# Designing a minibinder against a Gins51 C-terminal domain-containing protein

A methionine on a surface strand marked the site, with a phenylalanine beside it and a helix carrying leucines and an arginine nearby. The target was a Gins51 C-terminal domain-containing protein from unclassified Candidatus Micrarchaeota.

Target sequence: MSELSYDELRKAQLQERHYSALQKLGEDYYDEFSSYVNELKARLDEKYSGDDARAFENAFGVFNDLVSRRKHKLVLKALRDFRNGVFVTDGLARQEKKFYESLMELFEDYAAELGFDGKEEGEPDDDGAIRILMDLPQFMASDASYGPFSKGQETILPADVTALLLKRGAAEKVRK

Starting binder: SELEIYEELEEDLIDMYEAAYLRMKKKAKKLKKKGKKHKAKSLEKELKEFLSNYFKLQSQFQEFIAKKRQ

Folding the sequences together gives this model.
């Protein structure tokens, strides 16, 4: 259960301002903001109050700053993710996931217009082979199939497949 | 556990596939709006093949996981 308050909104905005990395939000965050603002507006419509009007304006000011900062970071995240061949939406609100998806489509369209294979050269200069830690049957990832792989097999895979296997502990980096 | 890793991988692969499929489908729709019907039809054929291959491989992956479940 999460109810958005002015203090929680301000905290989110300050965290976004303070750190360069995109901060995590709940999937329903913007829906919760809409509910909060509607409650403020309902009180103001029932009986005008200068204090309630100021609270309403302050909440929008903080919210607009939060959204603006997150938009900037999200565009850069999408560009980095596109270059690296990954698709990661963890910590994005639902509306932000849709925006991110649209950005990735635009990047694909532009690459196709320039005659690339649908991705910028995200040459995985990822640092070498990975070792498969468990038997993996053949699977489909993005536009291609991979595998099967045997436990202990060393291989070089695209960045998005590599990231997936590392994230889940199905592979580890080969190190010297 | 190893079984949990397989189940989490399966979910991730489903998500990755759905994102790729939706992107290709939207691209084909945009090509039709731009009047590039030959490119759109070519991409739609690719989508049908992509979907067929996905279901085949996903079914094999699920069967593999089922054998790992005791």
């Amino acid at each position: 259960m999460s109810e958005l308050s002015y203090d929680e909104l301000r905290k989110a905005q300050l965290q976004e301002r303070h750190y360069s990395a995109l901060q995590k939000l709940g999937e329903d965050y913007y829906d919760e903001f809409s509910s909060y603002v509607n409650e403020l507006k309902a009180r103001l419509d029932e009986k005008y109050s200068g204090d309630d009007a100021r609270a309403f304006e302050n909440a929008f000011g903080v919210f607009n700053d939060l959204v603006s900062r997150r938009k900037h970071k999200l565009v850069l995240k999408a560009l980095r993710d596109f270059r690296n061949g990954v698709f990661v939406t963890d910590g994005l609100a639902r509306q932000e996931k849709k925006f991110y998806e649209s950005l990735m489509e635009l990047f694909e369209d532009y690459a196709a217009e320039l005659g690339f294979d649908g991705k910028e050269e995200g040459e995985p200069d990822d640092d070498g082979a990975i070792r498969i830690l468990m038997d993996l049957p053949q699977f489909m990832a993005s536009d291609a199939s991979y595998g099967p792989f045997s436990k202990g097999q060393e291989t070089i895979l695209p960045a998005d497949v590599t990231a997936l296997l590392l994230k889940r502990g199905a592979a580890e980096k080969v190190r010297k | 556990s190893e079984l949990e890793i397989y189940e989490e991988l399966e979910e991730d692969l489903i998500d990755m596939y759905e994102a790729a499929y939706l992107r290709m489908k939207k691209k084909a729709k945009k090509l039709k709006k731009k009047g590039k019907k030959h490119k759109a039809k070519s991409l739609e054929k690719e989508l049908k093949e992509f979907l067929s291959n996905y279901f085949k491989l996903q079914s094999q992956f699920q069967e593999f996981i089922a054998k790992k479940r005791q």

All structures and binding effects here are computed estimates that only experiments could confirm.

The binder had two helices and 70 residues, so every higher residue number below belongs to the target. Helix 1 lay against target M134, L164 and R168, while helix 2 followed P137 to D143. Each trial altered the best design so far, called the parent.

## Trial 1: L9I/F50M

L9I/F50M scored above the starting design and became the parent. On helix 1, isoleucine 9 kept the leucine's contacts with target L164 and R168 but lost L165. On helix 2, methionine 50 stayed against M140 and D143 and let go of S142. Binder Y17 also reached M140. The new shapes may have seated the helices better, though neither change was tested alone.

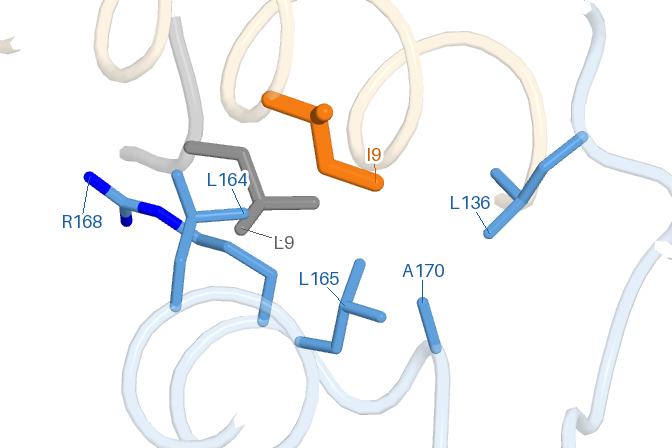
L9I, with the old side chain gray, the new one orange, and target L136, L164, L165, R168 and A170 blue. In every panel, a dashed line is a polar contact in that particular model; only those that persist from model to model count as bonds in the text.

## Trial 2: L31F/Y54W

L31F/Y54W scored above the parent, and both changes were carried forward. Position 31 on helix 1 had no stable target contact before or after. Tryptophan 54 on helix 2 met target M140 as the tyrosine had, perhaps covering it better with its broader ring. Binder D12 also gained a salt bridge to K167.

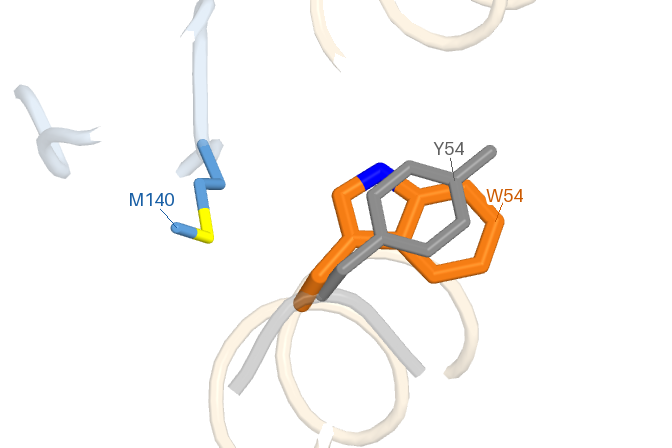
Y54W beside target M140.

## Trial 3: Y6F/K30R

With Y6F/K30R, the design scored below the parent. Removing the hydroxyl at position 6 on helix 1 cost the hydrogen bond to the backbone of target D135, although the ring stayed against M134 and L136. Arginine 30 traded the lysine's salt bridge with E105 for bridges to E108 and D109. New contacts from binder K26, F31 and K34 did not rescue the pair.

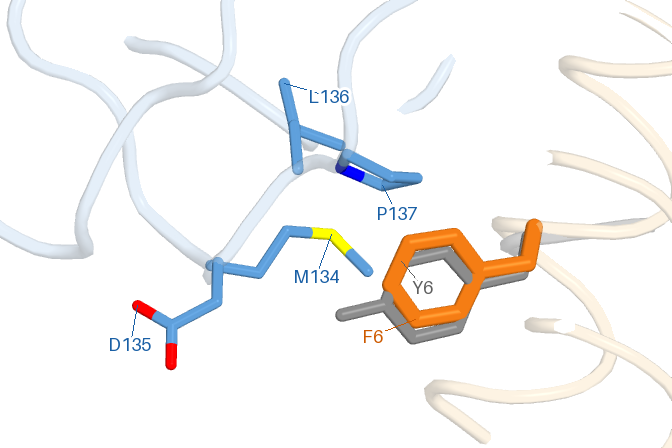
Y6F with target M134, D135, L136 and P137.

## Trial 4: E8K/L57Q

E8K/L57Q scored below the parent. On helix 1, lysine 8 replaced a salt bridge to target R168 with a like charge. On helix 2, L57 had rested on Q138, F139 and M140; glutamine left the first two and hydrogen-bonded to S145 and the M140 backbone. Repulsion, lost nonpolar contact or both could explain the drop.

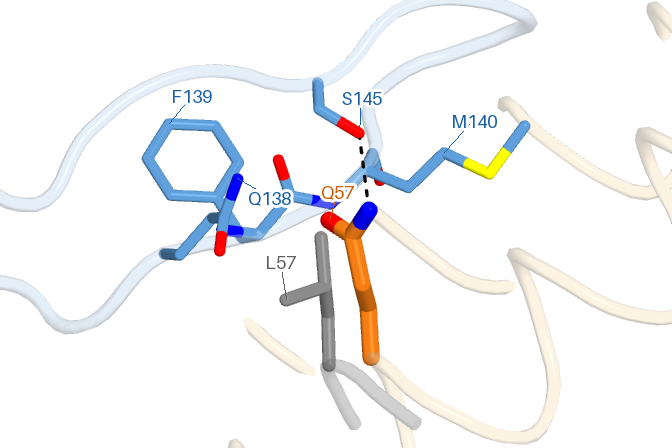
L57Q with target Q138, F139, M140 and S145.

## Trial 5: K36F/L57Q

The pair K36F/L57Q scored below the parent. Phenylalanine 36, in the binder's loop, only grazed target A112. Glutamine 57 again made its hydrogen bonds and again lost F139, suggesting that polar bonds were a poor exchange for nonpolar contact with that ring.

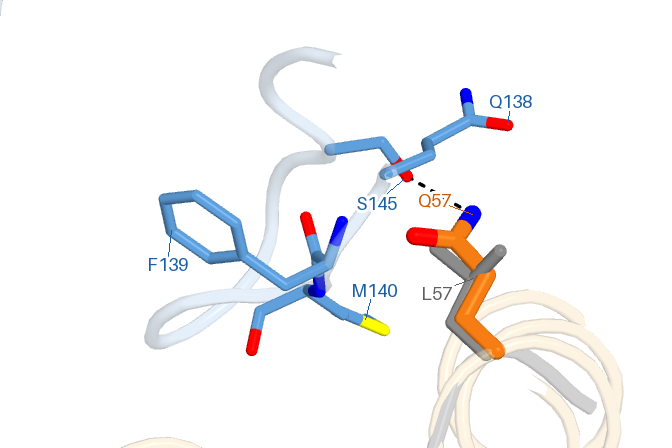
L57Q beside target Q138 to M140 and S145.

## Trial 6: Y6F/F64Y

Y6F/F64Y scored below the parent. Position 64, late in helix 2, lay on target P137 with either ring. Phenylalanine 6 once more lacked the bond to D135, and the bridge from binder D12 to K167 disappeared. Together with trial 3, this pointed to a role for the Y6 hydroxyl.

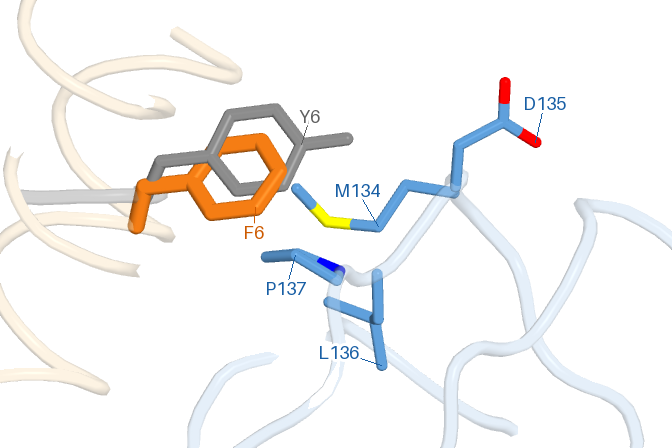
Y6F against the target stretch from M134 to P137.

## Trial 7: L13M/L57K

Combining L13M/L57K gave a design that scored far below the parent. L13 on helix 1 had touched target F139, A141 and L164, whereas methionine kept only F139. Lysine 57 lost F139, and binder M50 came off M140. Thinner packing across this nonpolar patch, with a charge placed beside it, was the likely cause.

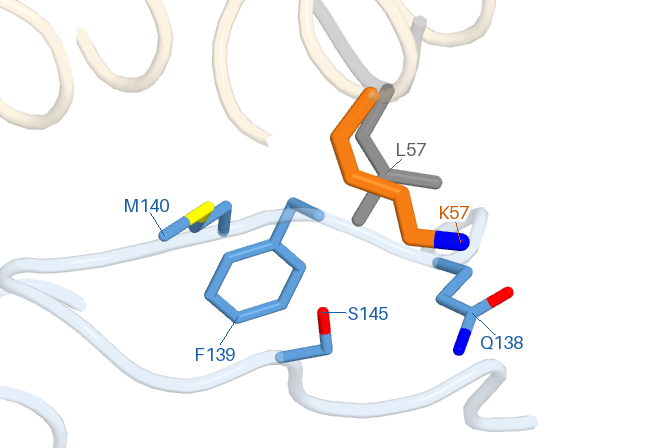
L57K with target Q138, F139, M140 and S145.

## Trial 8: E2D/E8A

E2D/E8A scored about level with the parent, which was kept. Aspartate 2, at the start of helix 1, still touched target M134. Alanine 8 stayed against R168 without the salt bridge. That bridge therefore seemed dispensable, possibly because binder D12 also paired with R168.

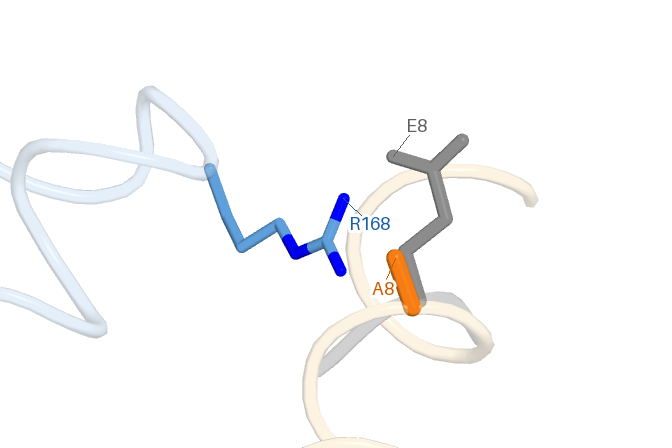
E8A beside target R168.

## Trial 9: Y6T/Y17I

Y6T/Y17I scored far below the parent. These helix 1 tyrosines had contacted target M134 to L136 and M140, respectively. Shorter, branched side chains might not span those gaps, but the variant could not be placed reliably on the target, so its contacts were unknown.

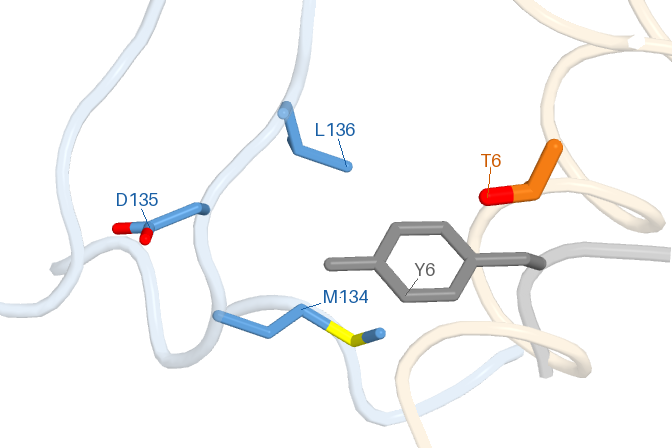
Y6T laid onto the parent's pose, with target M134, D135 and L136.

## Trial 10: E2L/Y6N

The E2L/Y6N variant scored far below the parent. Both original residues had leaned on target M134, and no trustworthy arrangement of the new complex emerged. Asparagine can form hydrogen bonds, but presumably lacked the reach and ring surface of Y6.

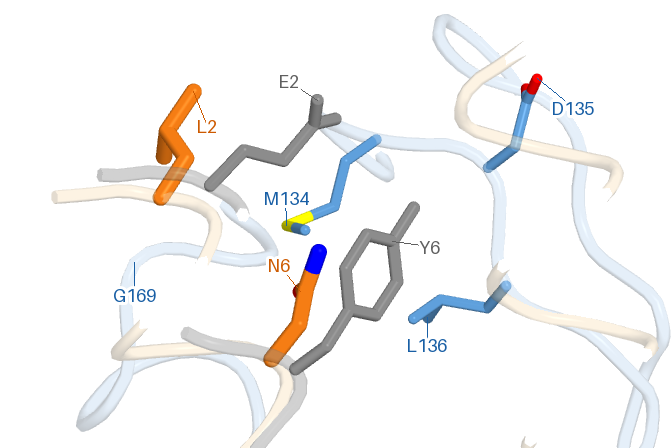
Y6N and E2L laid onto the parent's pose, with target M134, D135, L136 and G169.

## Trial 11: K36R/L57Y

K36R/L57Y scored roughly even with the parent and was not adopted. Arginine 36 in the loop merely brushed target A112. Tyrosine 57 preserved the contacts with Q138, F139 and M140 and added S145, so a ring appeared acceptable here. The bridge from binder D12 to K167 was lost, which argued against its being essential.

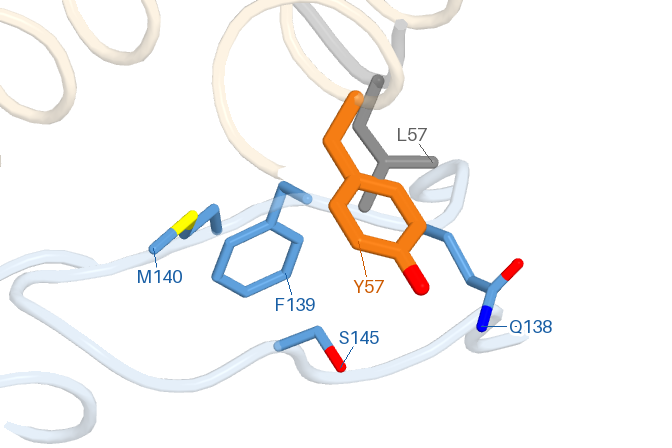
L57Y with target Q138, F139, M140 and S145.

## Trial 12: I5Y/L57M

With I5Y/L57M, the binder scored far below the parent. I5 on helix 1 had sat against target M134 and R168, where tyrosine may have been too bulky, and flexible methionine may have fitted F139 less well than L57. The modelled complex was too uncertain for contacts to settle the matter.

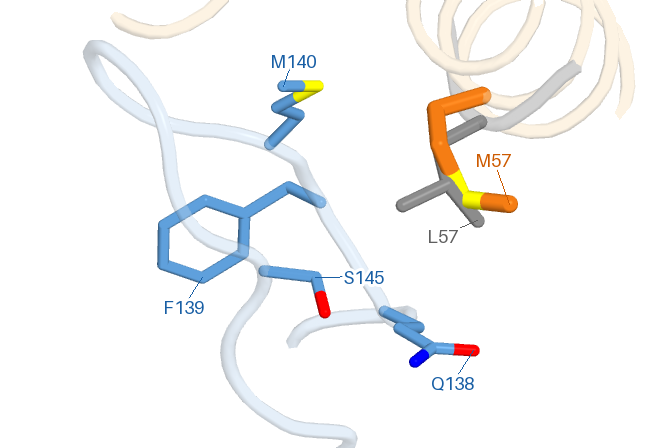
L57M laid onto the parent's pose, with target Q138, F139, M140 and S145.

## Trial 13: L13G/F64Y

L13G/F64Y scored far below the parent. Glycine 13 lost target F139 and only skimmed A141 and L164, while tyrosine 64 remained on P137. Binder I9 now met F139, but M50 and N53 left M140. Removing the leucine probably opened a cavity, and glycine also tends to destabilize helices.

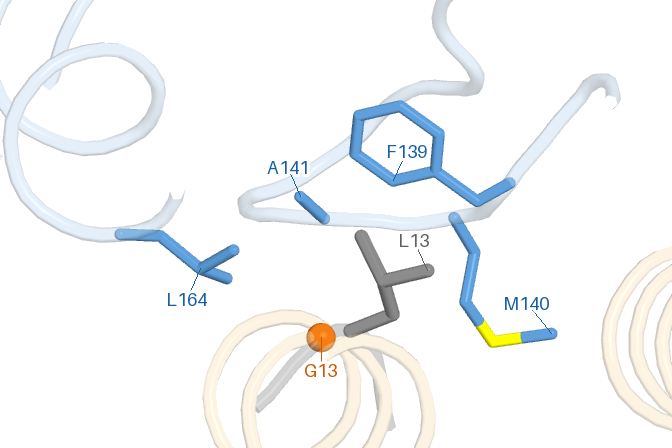
L13G with target F139, M140, A141 and L164.

## Trial 14: L13G/L57R

The changes L13G/L57R scored far below the parent. Glycine again gave up the leucine's packing, and binder M50 and N53 again parted from target M140. Arginine 57 bonded to the Q138 backbone but lost F139. The repeated rearrangement suggested that L13 helped position both helices.

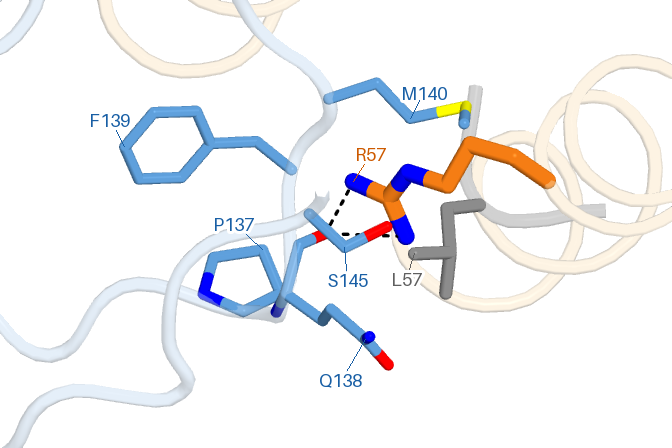
L57R with target P137, Q138, F139, M140 and S145.

## Trial 15: Y6S/L13F

Y6S/L13F scored far below the parent. Serine 6 lost target D135 and L136 and scarcely reached M134. Phenylalanine 13 retained the leucine's partners, F139, A141 and L164. The visible loss lay mainly at position 6, though crowding by the new ring could not be excluded.

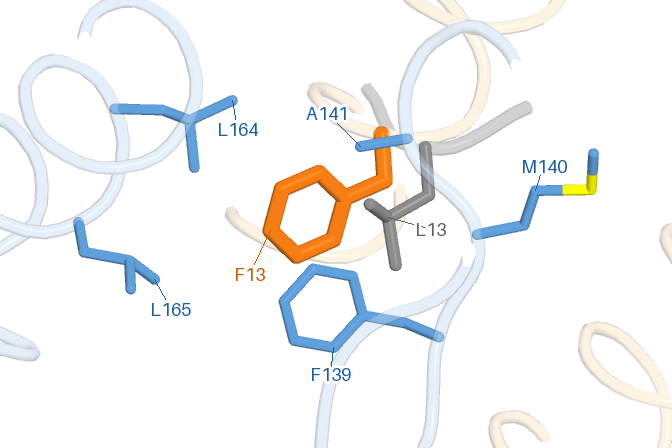
L13F with target F139, M140, A141, L164 and L165.

## Trial 16: N53P/F64Y

A design carrying N53P/F64Y scored far below the parent. Proline 53 kept only a trace of the asparagine's contact with target M140, and tyrosine 64 stayed on P137. Binder R23 and K27 lost F87 and E108, respectively. Proline lacks a backbone amide hydrogen and may have distorted helix 2.

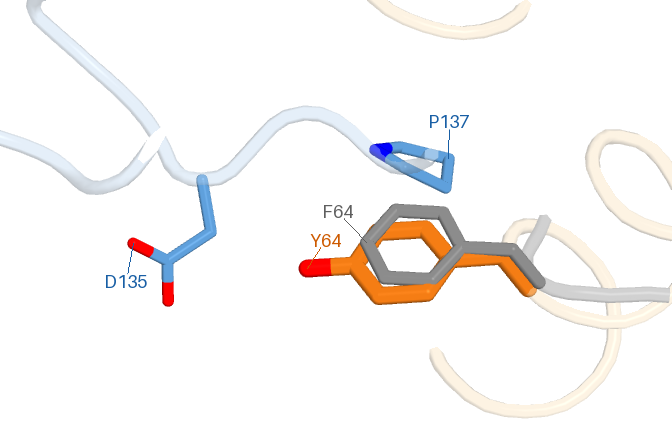
F64Y with target D135 and P137, the old binder laid onto the new pose.

## Trial 17: A20S/N53D

A20S/N53D scored below the parent. Serine 20 on helix 1 touched target S142 just as alanine had, while aspartate 53 nearly lost M140. A negative charge may have been unwelcome beside that nonpolar side chain.

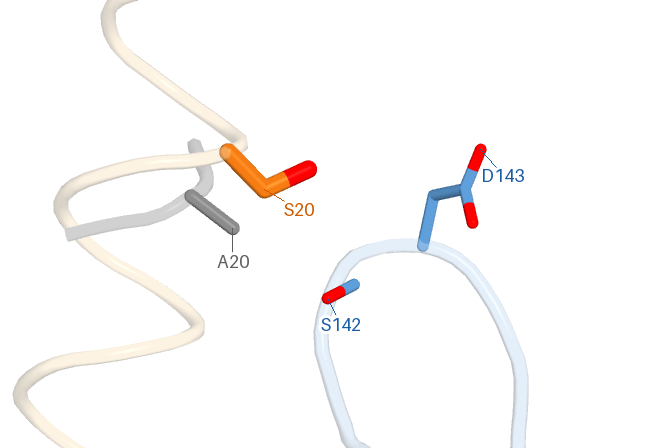
A20S with target S142 and D143.

## The resulting design

The best design came from trial 2. It carried L9I/L31F/F50M/Y54W, scored far above the start and had a confidently predicted interface.

Final sequence: SELEIYEEIEEDLIDMYEAAYLRMKKKAKKFKKKGKKHKAKSLEKELKEMLSNWFKLQSQFQEFIAKKRQ

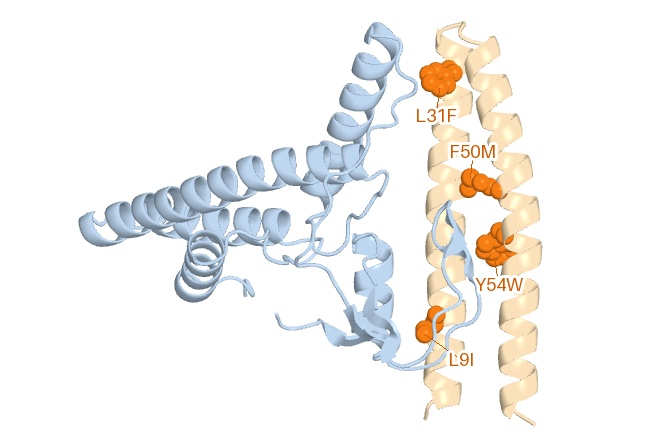
The whole final complex, target pale blue and binder pale orange, with side chains that differ from the start as orange spheres.

## What this target wants from a binder

Because changes came in pairs, the preferences at single positions remain inferences. The predictions favored nonpolar cover over target F139, M140 and L164: leucine at binder position 13, leucine or tyrosine at 57, and I9, M50 and W54 around them. They also favored tyrosine at 6, with its ring on M134 and L136 and its hydroxyl bonded to the D135 backbone. Binder F61 and F64 covered P137, I5 lay against M134 and R168, and D12 paired with K167 and R168, while the charge on E8 appeared optional.

The predictions disfavored designs that replaced Y6 or L13, put glutamine or a positive charge at 57, set a lysine beside target R168, or placed proline or aspartate at 53. Designs with I5Y/L57M or F64Y also fell short. New hydrogen bonds from position 57 never rescued a design in which it had lost contact with target F139.